Substitutions in a minibinder against a ribonuclease P protein

The target was the ribonuclease P protein component from Clostridia.

Target sequence: MQRLKKSIDFKKVYNNKKSIANRHLVFYTLKTENESRIGFSISKKVGNAVIRNKIKRRLREISRLNAYQIKDGYDIICIVRVYAKDIDYNTLNNSFLHLVKKAGLFLGDDYKNGKDNDGNS

Starting binder sequence: NRKEDIEYLRKAFNAKLPKKLADGDDEYYEKFSEAVDTLYPLLNEEDETKFFKEFDKLLDEFIKADKKRKKEIAKEFVKLAKKFLKKVE

In silico complex, binder last:
Amino acid sequence: MQRLKKSIDFKKVYNNKKSIANRHLVFYTLKTENESRIGFSISKKVGNAVIRNKIKRRLREISRLNAYQIKDGYDIICIVRVYAKDIDYNTLNNSFLHLVKKAGLFLGDDYKNGKDNDGNS
Amino acid sequence: NRKEDIEYLRKAFNAKLPKKLADGDDEYYEKFSEAVDTLYPLLNEEDETKFFKEFDKLLDEFIKADKKRKKEIAKEFVKLAKKFLKKVE
């Protein structure tokens, strides 16, 4: 997945004011005409530089390996909450995917010929 | 730009960095972290996954270690980074 890097692009996503959260993470999202991009934000409240860089690298790896099942056409800011400080890689991966699904960004649902729930649930 | 990145990495992973990393200074860790982040995009997908797993394990040990052990792990960080740098040289 491509990286969201420029501060102006972060500002555009924040100014859209569309966010969704779980225990560990917050996504801010903006629909775009381009390939999806993800940026990471980790407050100094989460930990020192070693801790913050550990979490950032884990999320970069998680997003890289899961990119094939995330919808295209979005800019995403992934904000790390304090509760993520001490969780292991697998818990962080599950939390990331949970939030992808909660945000409606999971591509797998669209591949299954997305039936209308009104019609057949 | 690949050639410049490789030369930067050779300089960044010299012996002085392990001593500074062992002191736990955020500034020196940030500089080492920037070098590591420069190495990642030079690796193929298989090597990137392997490097991530080995680096993450060392980092977990580093966080929990006392000062003496942190110095030893700092040498392991540099050794690991050099191992993967050789794969892209």

Every structure and binding effect described here was predicted by computation, and none was measured.

Design 1. Glu48Trp, in helix 4 of the binder, improved predicted binding over the starting design. The glutamate had formed a salt bridge with target Arg64, but it also sat close to the like charge of target Glu61. Tryptophan still lay against Arg64 and donated a hydrogen bond to Glu61. Nearby, binder Glu45 took up a salt bridge with Arg64, while binder Thr49 lost its hydrogen bond to that residue. Relief of the repulsion between two acids plausibly explained the gain. This design became the current lead.

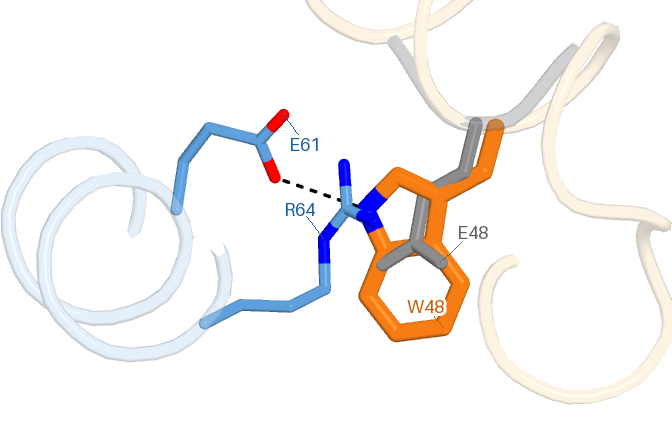
Glu48Trp beside target Glu61 and Arg64, with the old side chain in gray, the new one in orange and target residues in blue. Dashes in these pictures mark polar contacts in a single prediction; the text goes by what most predictions agree on, which may be fewer bonds.

Design 2. Phe52Ile and Asp56Leu, both in helix 4, together scored far below the current lead. The phenylalanine ring had touched target Arg57, Arg58, Glu61 and Tyr89, whereas isoleucine reached only Glu61. Leucine rested against Arg57 and Arg58 but could not replace the aspartate's salt bridge to Arg58. Binder Asp37 gained a salt bridge with target Arg3, and binder Tyr29 lost contact with target Asn53. The missing ring, the missing charge or both could have caused the drop, and neither substitution was kept.

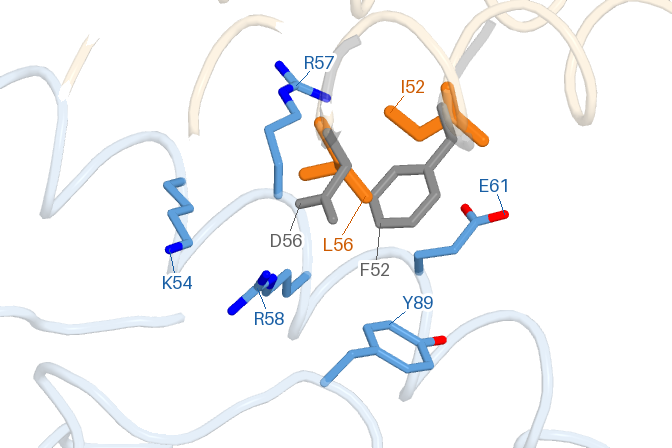
Phe52Ile and Asp56Leu with target Lys54, Arg57, Arg58, Glu61 and Tyr89.

Design 3. With Asp26Leu in helix 3 and Ile63Lys in helix 4, the binder was far less likely to bind, by the model. In the current lead, Asp26 lay against target Ala49, and Ile63 against target Val50, Ile51 and Lys54. The variant could not be placed reliably on the target, so its contacts were unknown. Lysine would be expected to suit a hydrophobic patch beside another lysine poorly, but its effect could not be separated from that of Asp26Leu. Both were dropped.

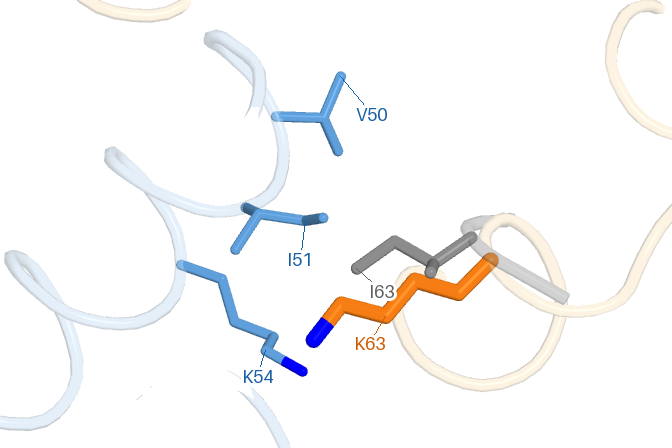
Ile63Lys near target Val50, Ile51 and Lys54, with the variant superimposed on the earlier design's pose.

Design 4. Trp48Asn was predicted to be neutral. Asparagine only grazed target Glu61 and Arg64, giving up the tryptophan's hydrogen bond and packing. Binder Thr49 recovered its hydrogen bond to Arg64, and binder Asp56 lost its packing against target Arg58. Since a small amide did about as well as a large ring, the earlier gain probably owed more to removing glutamate than to adding tryptophan. The current lead kept Trp48.

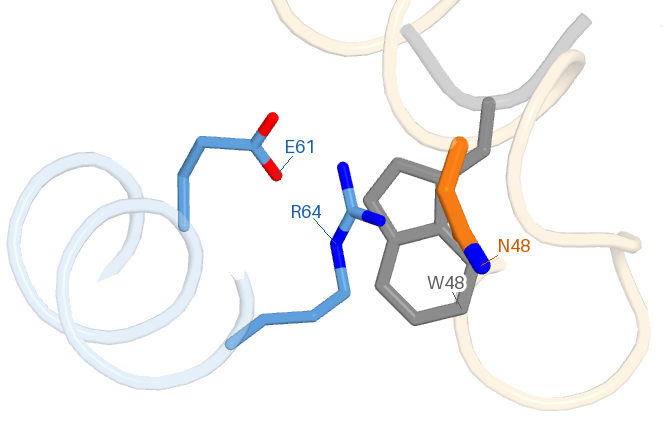
Trp48Asn with target Glu61 and Arg64.

Design 5. Phe52Trp greatly reduced predicted binding and was not kept. The larger ring still met target Glu61 and Tyr89 but no longer touched Arg57 or Arg58, and binder Asp56 also lost its packing against Arg58. Aromatic character alone appeared insufficient here: the site seemed to favor a ring shaped to fit alongside the target's arginines.

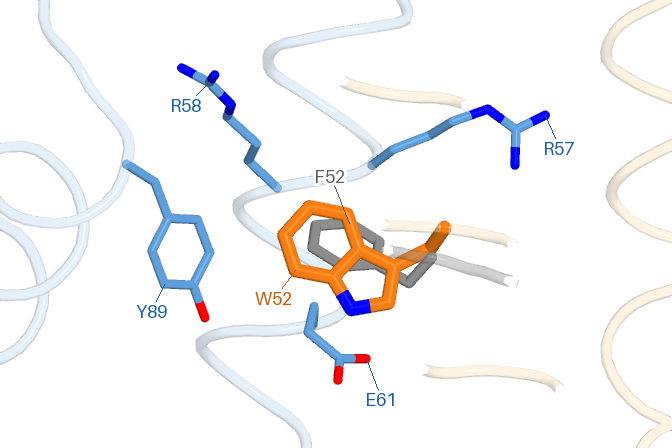
Phe52Trp among target Arg57, Arg58, Glu61 and Tyr89.

Design 6. Ser33Gln and Asp37Tyr, a turn apart in helix 3, gave a much poorer predicted binder. Serine had hydrogen-bonded to target Asn53 and Arg57, while glutamine merely rested against them. Aspartate had formed salt bridges with target Arg57 and Arg60, which tyrosine exchanged for a hydrogen bond to the Arg57 backbone and packing against Arg60. Added bulk may have disrupted this polar network, although neither substitution could be singled out. The current lead stood.

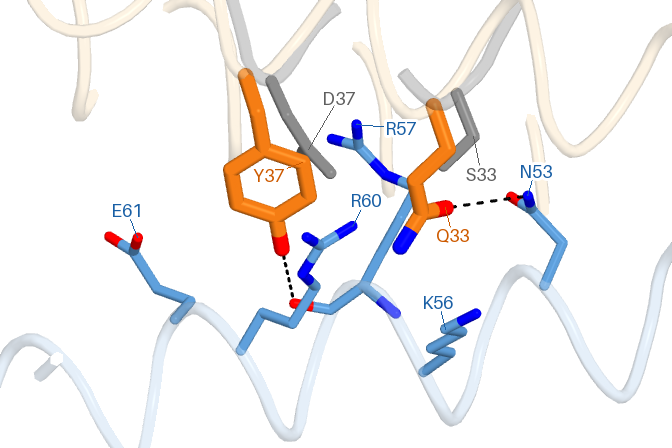
Ser33Gln and Asp37Tyr with target Asn53, Lys56, Arg57, Arg60 and Glu61, the old binder superimposed on the new pose.

Design 7. Trp48Lys, combined with Phe77Met in helix 5, scored above the current lead. Lysine stayed against target Arg64 and lost the hydrogen bond to target Glu61, without forming a salt bridge in its place. Binder position 77 had no consistent target contact before or after. New hydrogen bonds appeared elsewhere, from binder Tyr29 to target Arg57 and from binder Tyr40 to target Glu61 and Arg64. The benefit may therefore have been indirect, and it could not be assigned to either substitution alone. Both were carried forward.

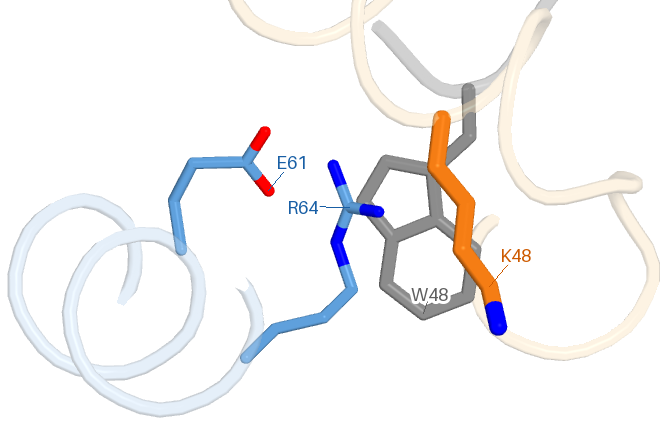
Trp48Lys with target Glu61 and Arg64.

Design 8. Pro41Asp, in helix 3, was predicted to be beneficial. Proline had made no lasting contact with the target, whereas aspartate formed a salt bridge with target Arg60. Binder Glu45 gained a backbone hydrogen bond with target Arg64. Against this, binder Tyr29 let go of target Asn53 and Arg57, and binder Ser33 lost its backbone hydrogen bond with Arg57. An added acid plausibly suited this basic surface, and replacing proline may also have steadied the helix. This design became the current lead.

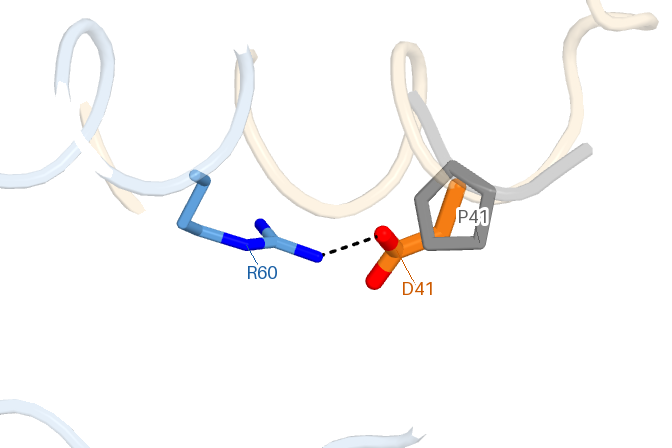
Pro41Asp with target Arg60.

Design 9. Asp37Glu left predicted binding essentially unchanged. In the current lead, the aspartate paired with target Lys56 and Arg57. The longer glutamate paired with Arg57 and Arg60 instead, also lying against the latter. With several basic residues in reach, either acid could apparently find partners. Asp37 was retained.

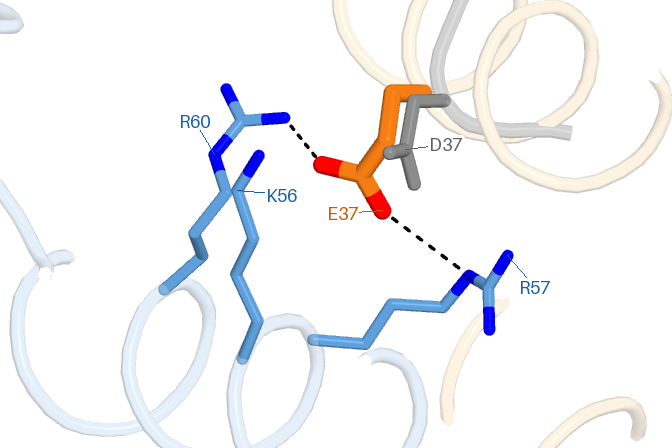
Asp37Glu with target Lys56, Arg57 and Arg60.

Design 10. Thr49Tyr, in helix 4, scored about level with the current lead and was not adopted. The threonine's hydrogen bond to target Arg64 gave way to packing of the ring against target Leu65, and binder Glu45 lost its backbone hydrogen bond with Arg64. The new hydrophobic contact may have roughly offset the polar losses.

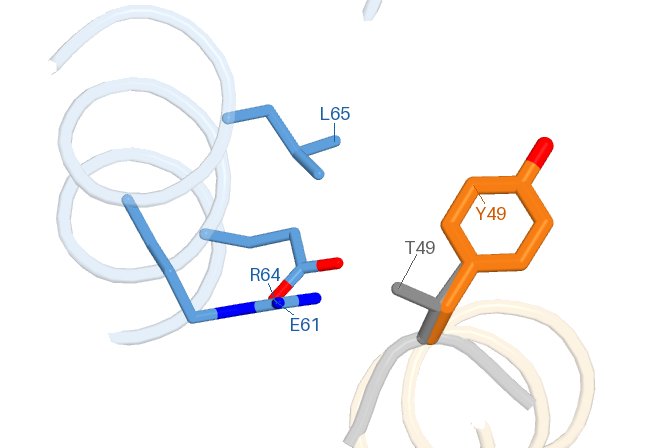
Thr49Tyr near target Glu61, Arg64 and Leu65.

Design 11. Glu45Ala, also in helix 4, was about as likely to bind as the current lead, by the model. Glutamate had held target Arg64 through a salt bridge and a backbone hydrogen bond, while alanine hardly reached it. Further along the helix, binder Leu59 gained contact with target Val50. The salt bridge seemed dispensable, perhaps because other binder residues still engaged Arg64. The current lead kept Glu45.

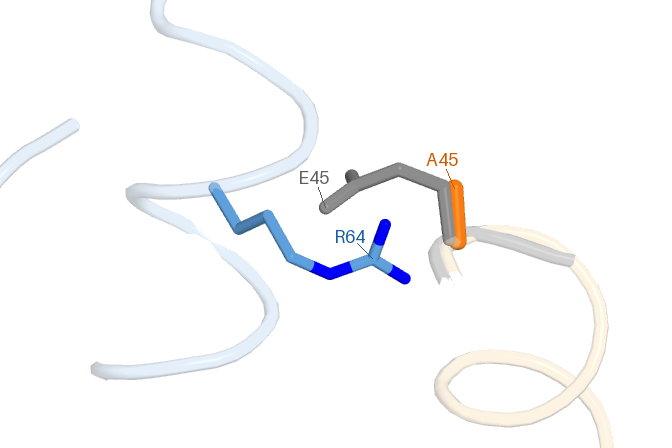
Glu45Ala with target Arg64.

Design 12. Thr49Met was predicted to be neutral and was set aside. Methionine only brushed target Glu61 and Arg64, losing the threonine's hydrogen bond to the latter. Binder Glu45 lost its backbone hydrogen bond with Arg64, and binder Tyr40 its contact with target Arg60, while binder Asp26 gained a hydrogen bond to the backbone of target Ala49. Together with Thr49Tyr, this suggested that little depended on the threonine hydroxyl.

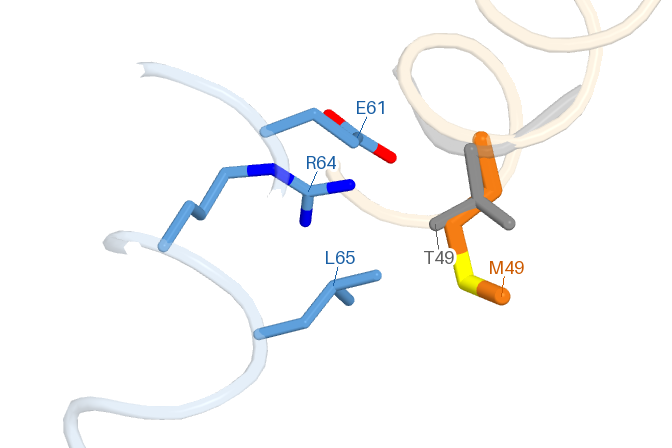
Thr49Met near target Glu61, Arg64 and Leu65.

Design 13. Val36Lys and Tyr40Phe, both in helix 3, reduced predicted binding. Lysine lay against target Arg57 as valine had, but brought a positive charge next to it. Tyrosine had touched target Arg60 and hydrogen-bonded to Glu61 and Arg64, whereas phenylalanine, lacking the hydroxyl, only rested against Arg64. Among other shifts, binder Phe52 lost contact with Arg57. Charge repulsion and lost hydrogen bonds were both plausible causes, and the pair was discarded.

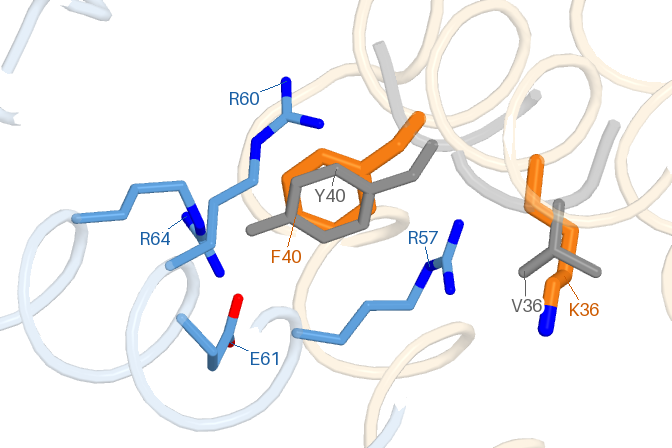
Val36Lys and Tyr40Phe with target Arg57, Arg60, Glu61 and Arg64.

Design 14. Tyr29Val with Ser33Asp, in helix 3, made neither a better nor a poorer predicted binder. Valine preserved the tyrosine's contacts with target Ala49 and Val50. Aspartate stayed against target Asn53 and replaced the serine's hydrogen bonds with salt bridges to target Lys56 and Arg57. Meanwhile, binder Asp26 and Glu30 came away from Ala49, and Glu30 lost its hydrogen bond to Asn53. Gains and losses may have cancelled, and neither substitution was carried forward.

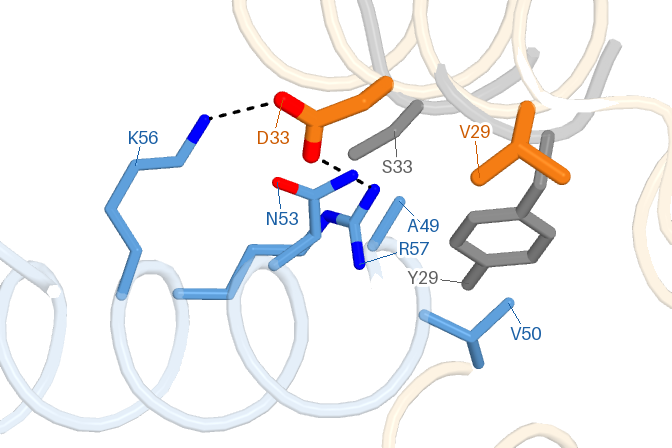
Tyr29Val and Ser33Asp with target Ala49, Val50, Asn53, Lys56 and Arg57.

Design 15. Ser33Arg and Ile63Tyr together were predicted to be deleterious. Arginine kept a backbone hydrogen bond with target Arg57, absent in the current lead but seen in earlier designs, yet it lost the serine's side-chain hydrogen bonds and sat near the like charge of target Lys56. Tyrosine covered target Val50 and Ile51 but, unlike isoleucine, missed Lys54. Binder Glu30 also lost its salt bridge to target Arg52, though binder Tyr29 gained contacts with target Asn53. A long, positive side chain at position 33 was a likely liability, but the tyrosine could have contributed. Both were dropped.

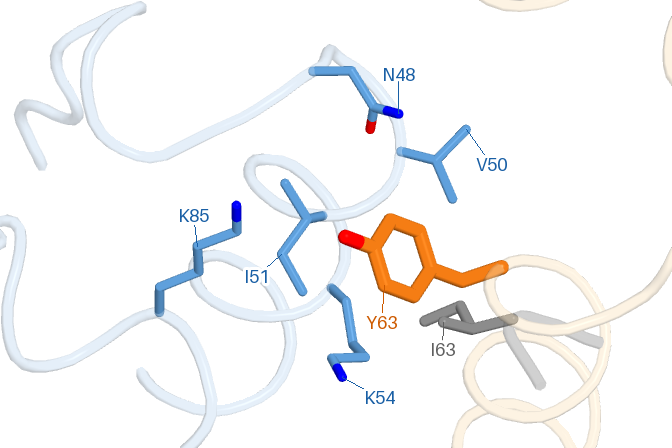
Ile63Tyr with target Asn48, Val50, Ile51, Lys54 and Lys85.

Design 16. Asp37Asn in helix 3 and Leu59Pro in helix 4 left predicted binding about the same. Asparagine gave up the salt bridges to target Lys56 and Arg57 and lay against Arg60, while proline touched target Lys54 as leucine had. Binder Ser33, Val36 and Tyr40 also lost interactions. The contacts did not explain why these losses were tolerated, and proline would ordinarily strain a helix. The current lead stood.

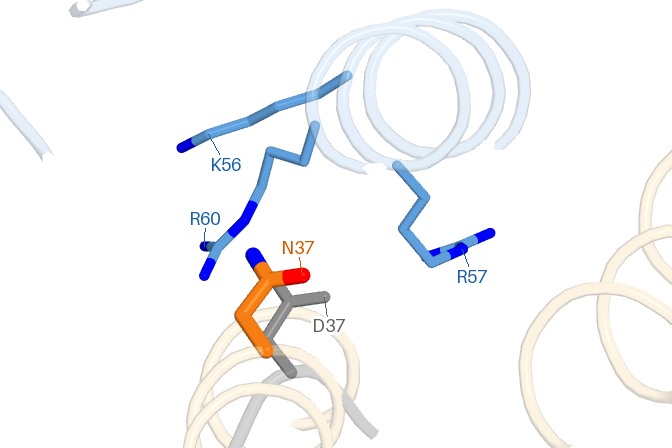
Asp37Asn with target Lys56, Arg57 and Arg60.

Design 17. Phe52Gln scored below the current lead and was not kept. Glutamine maintained contact with target Arg57 and Glu61 but lost Arg58 and Tyr89. Like isoleucine and tryptophan before it, it covered only part of the site, which supported the inference that phenylalanine mattered because it spanned the whole of it.

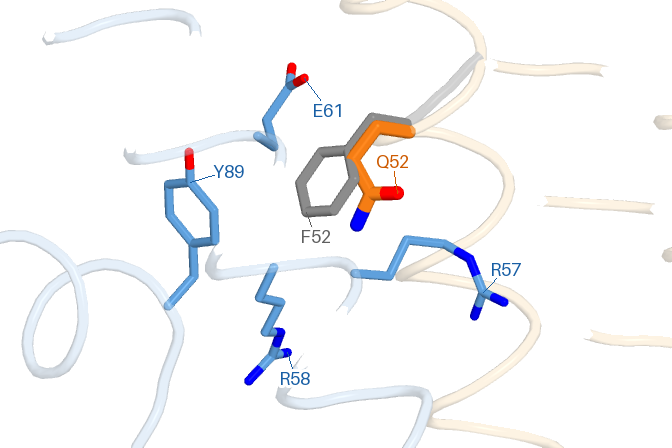
Phe52Gln among target Arg57, Arg58, Glu61 and Tyr89.

Design 18. Predicted binding was unchanged by Tyr29Ile. Isoleucine met target Ala49 and Val50 as tyrosine had, although binder Asp26 and Glu30 lost their contacts with Ala49. As with valine, a branched aliphatic side chain seemed sufficient for this small hydrophobic patch. Tyr29 was retained.

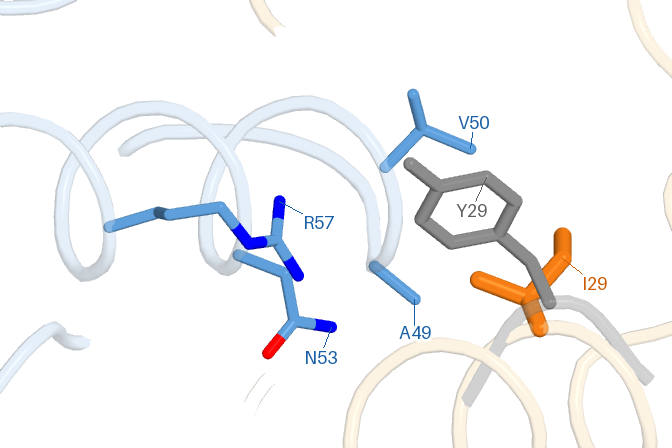
Tyr29Ile with target Ala49, Val50, Asn53 and Arg57.

Design 19. Lys48Arg was predicted to be neutral. Arginine lay against target Arg64 as lysine had, now with the two positive charges close together. Any repulsion appeared to cost little, consistent with a position that had accepted quite different replacements for glutamate. The current lead kept Lys48.

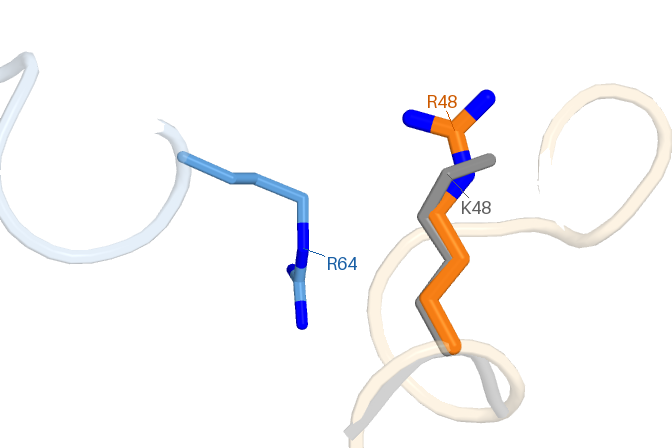
Lys48Arg with target Arg64.

The best design overall was design 8, a far better predicted binder than the start, with a confidently modelled interface. It differed from the starting sequence by Pro41Asp, Glu48Lys and Phe77Met.

Final binder sequence: NRKEDIEYLRKAFNAKLPKKLADGDDEYYEKFSEAVDTLYDLLNEEDKTKFFKEFDKLLDEFIKADKKRKKEIAKEMVKLAKKFLKKVE

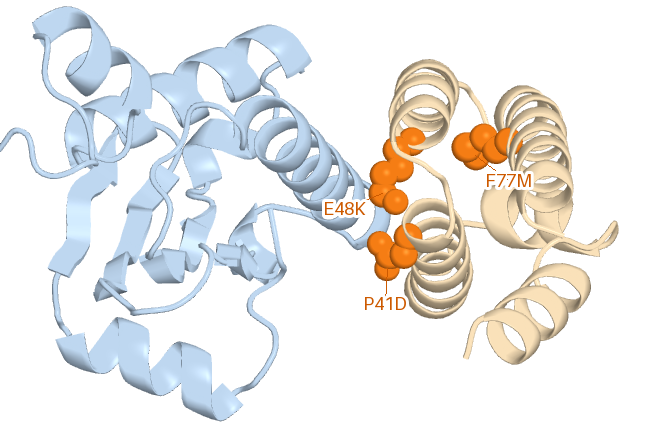
The whole final complex, with the target in pale blue, the binder in pale orange and the side chains that differ from the start as orange spheres.

The predictions favored a binder that laid helices 3 and 4 along the target's strongly basic helix, matching its charges around a closely fitted aromatic ring. Binder Phe52 was the clearest requirement: it spanned target Arg57, Arg58, Glu61 and Tyr89, and every design that replaced it scored lower. Around it, the favored binder offered acids to the target's arginines and lysines. Asp41 opposite target Arg60 had the most direct support, while binder Glu30, Asp37, Asp56 and Asp60 supplied further salt bridges. Not every such bridge seemed necessary, since designs lacking the acid at binder position 37 or 45 could score level.

Paired substitutions suggested, less firmly, that the binder was best served by a small polar or acidic residue at 33, an uncharged one such as valine at 36, a hydrogen-bonding tyrosine at 40 and an aliphatic residue at 63 against target Val50 and Ile51. Binder position 29 accepted several hydrophobic side chains, and position 49 was tolerant. The predictions argued against glutamate at binder position 48 beside target Glu61, proline at 41, and probably positive charges at 33, 36 or 63, where they would face the target's own.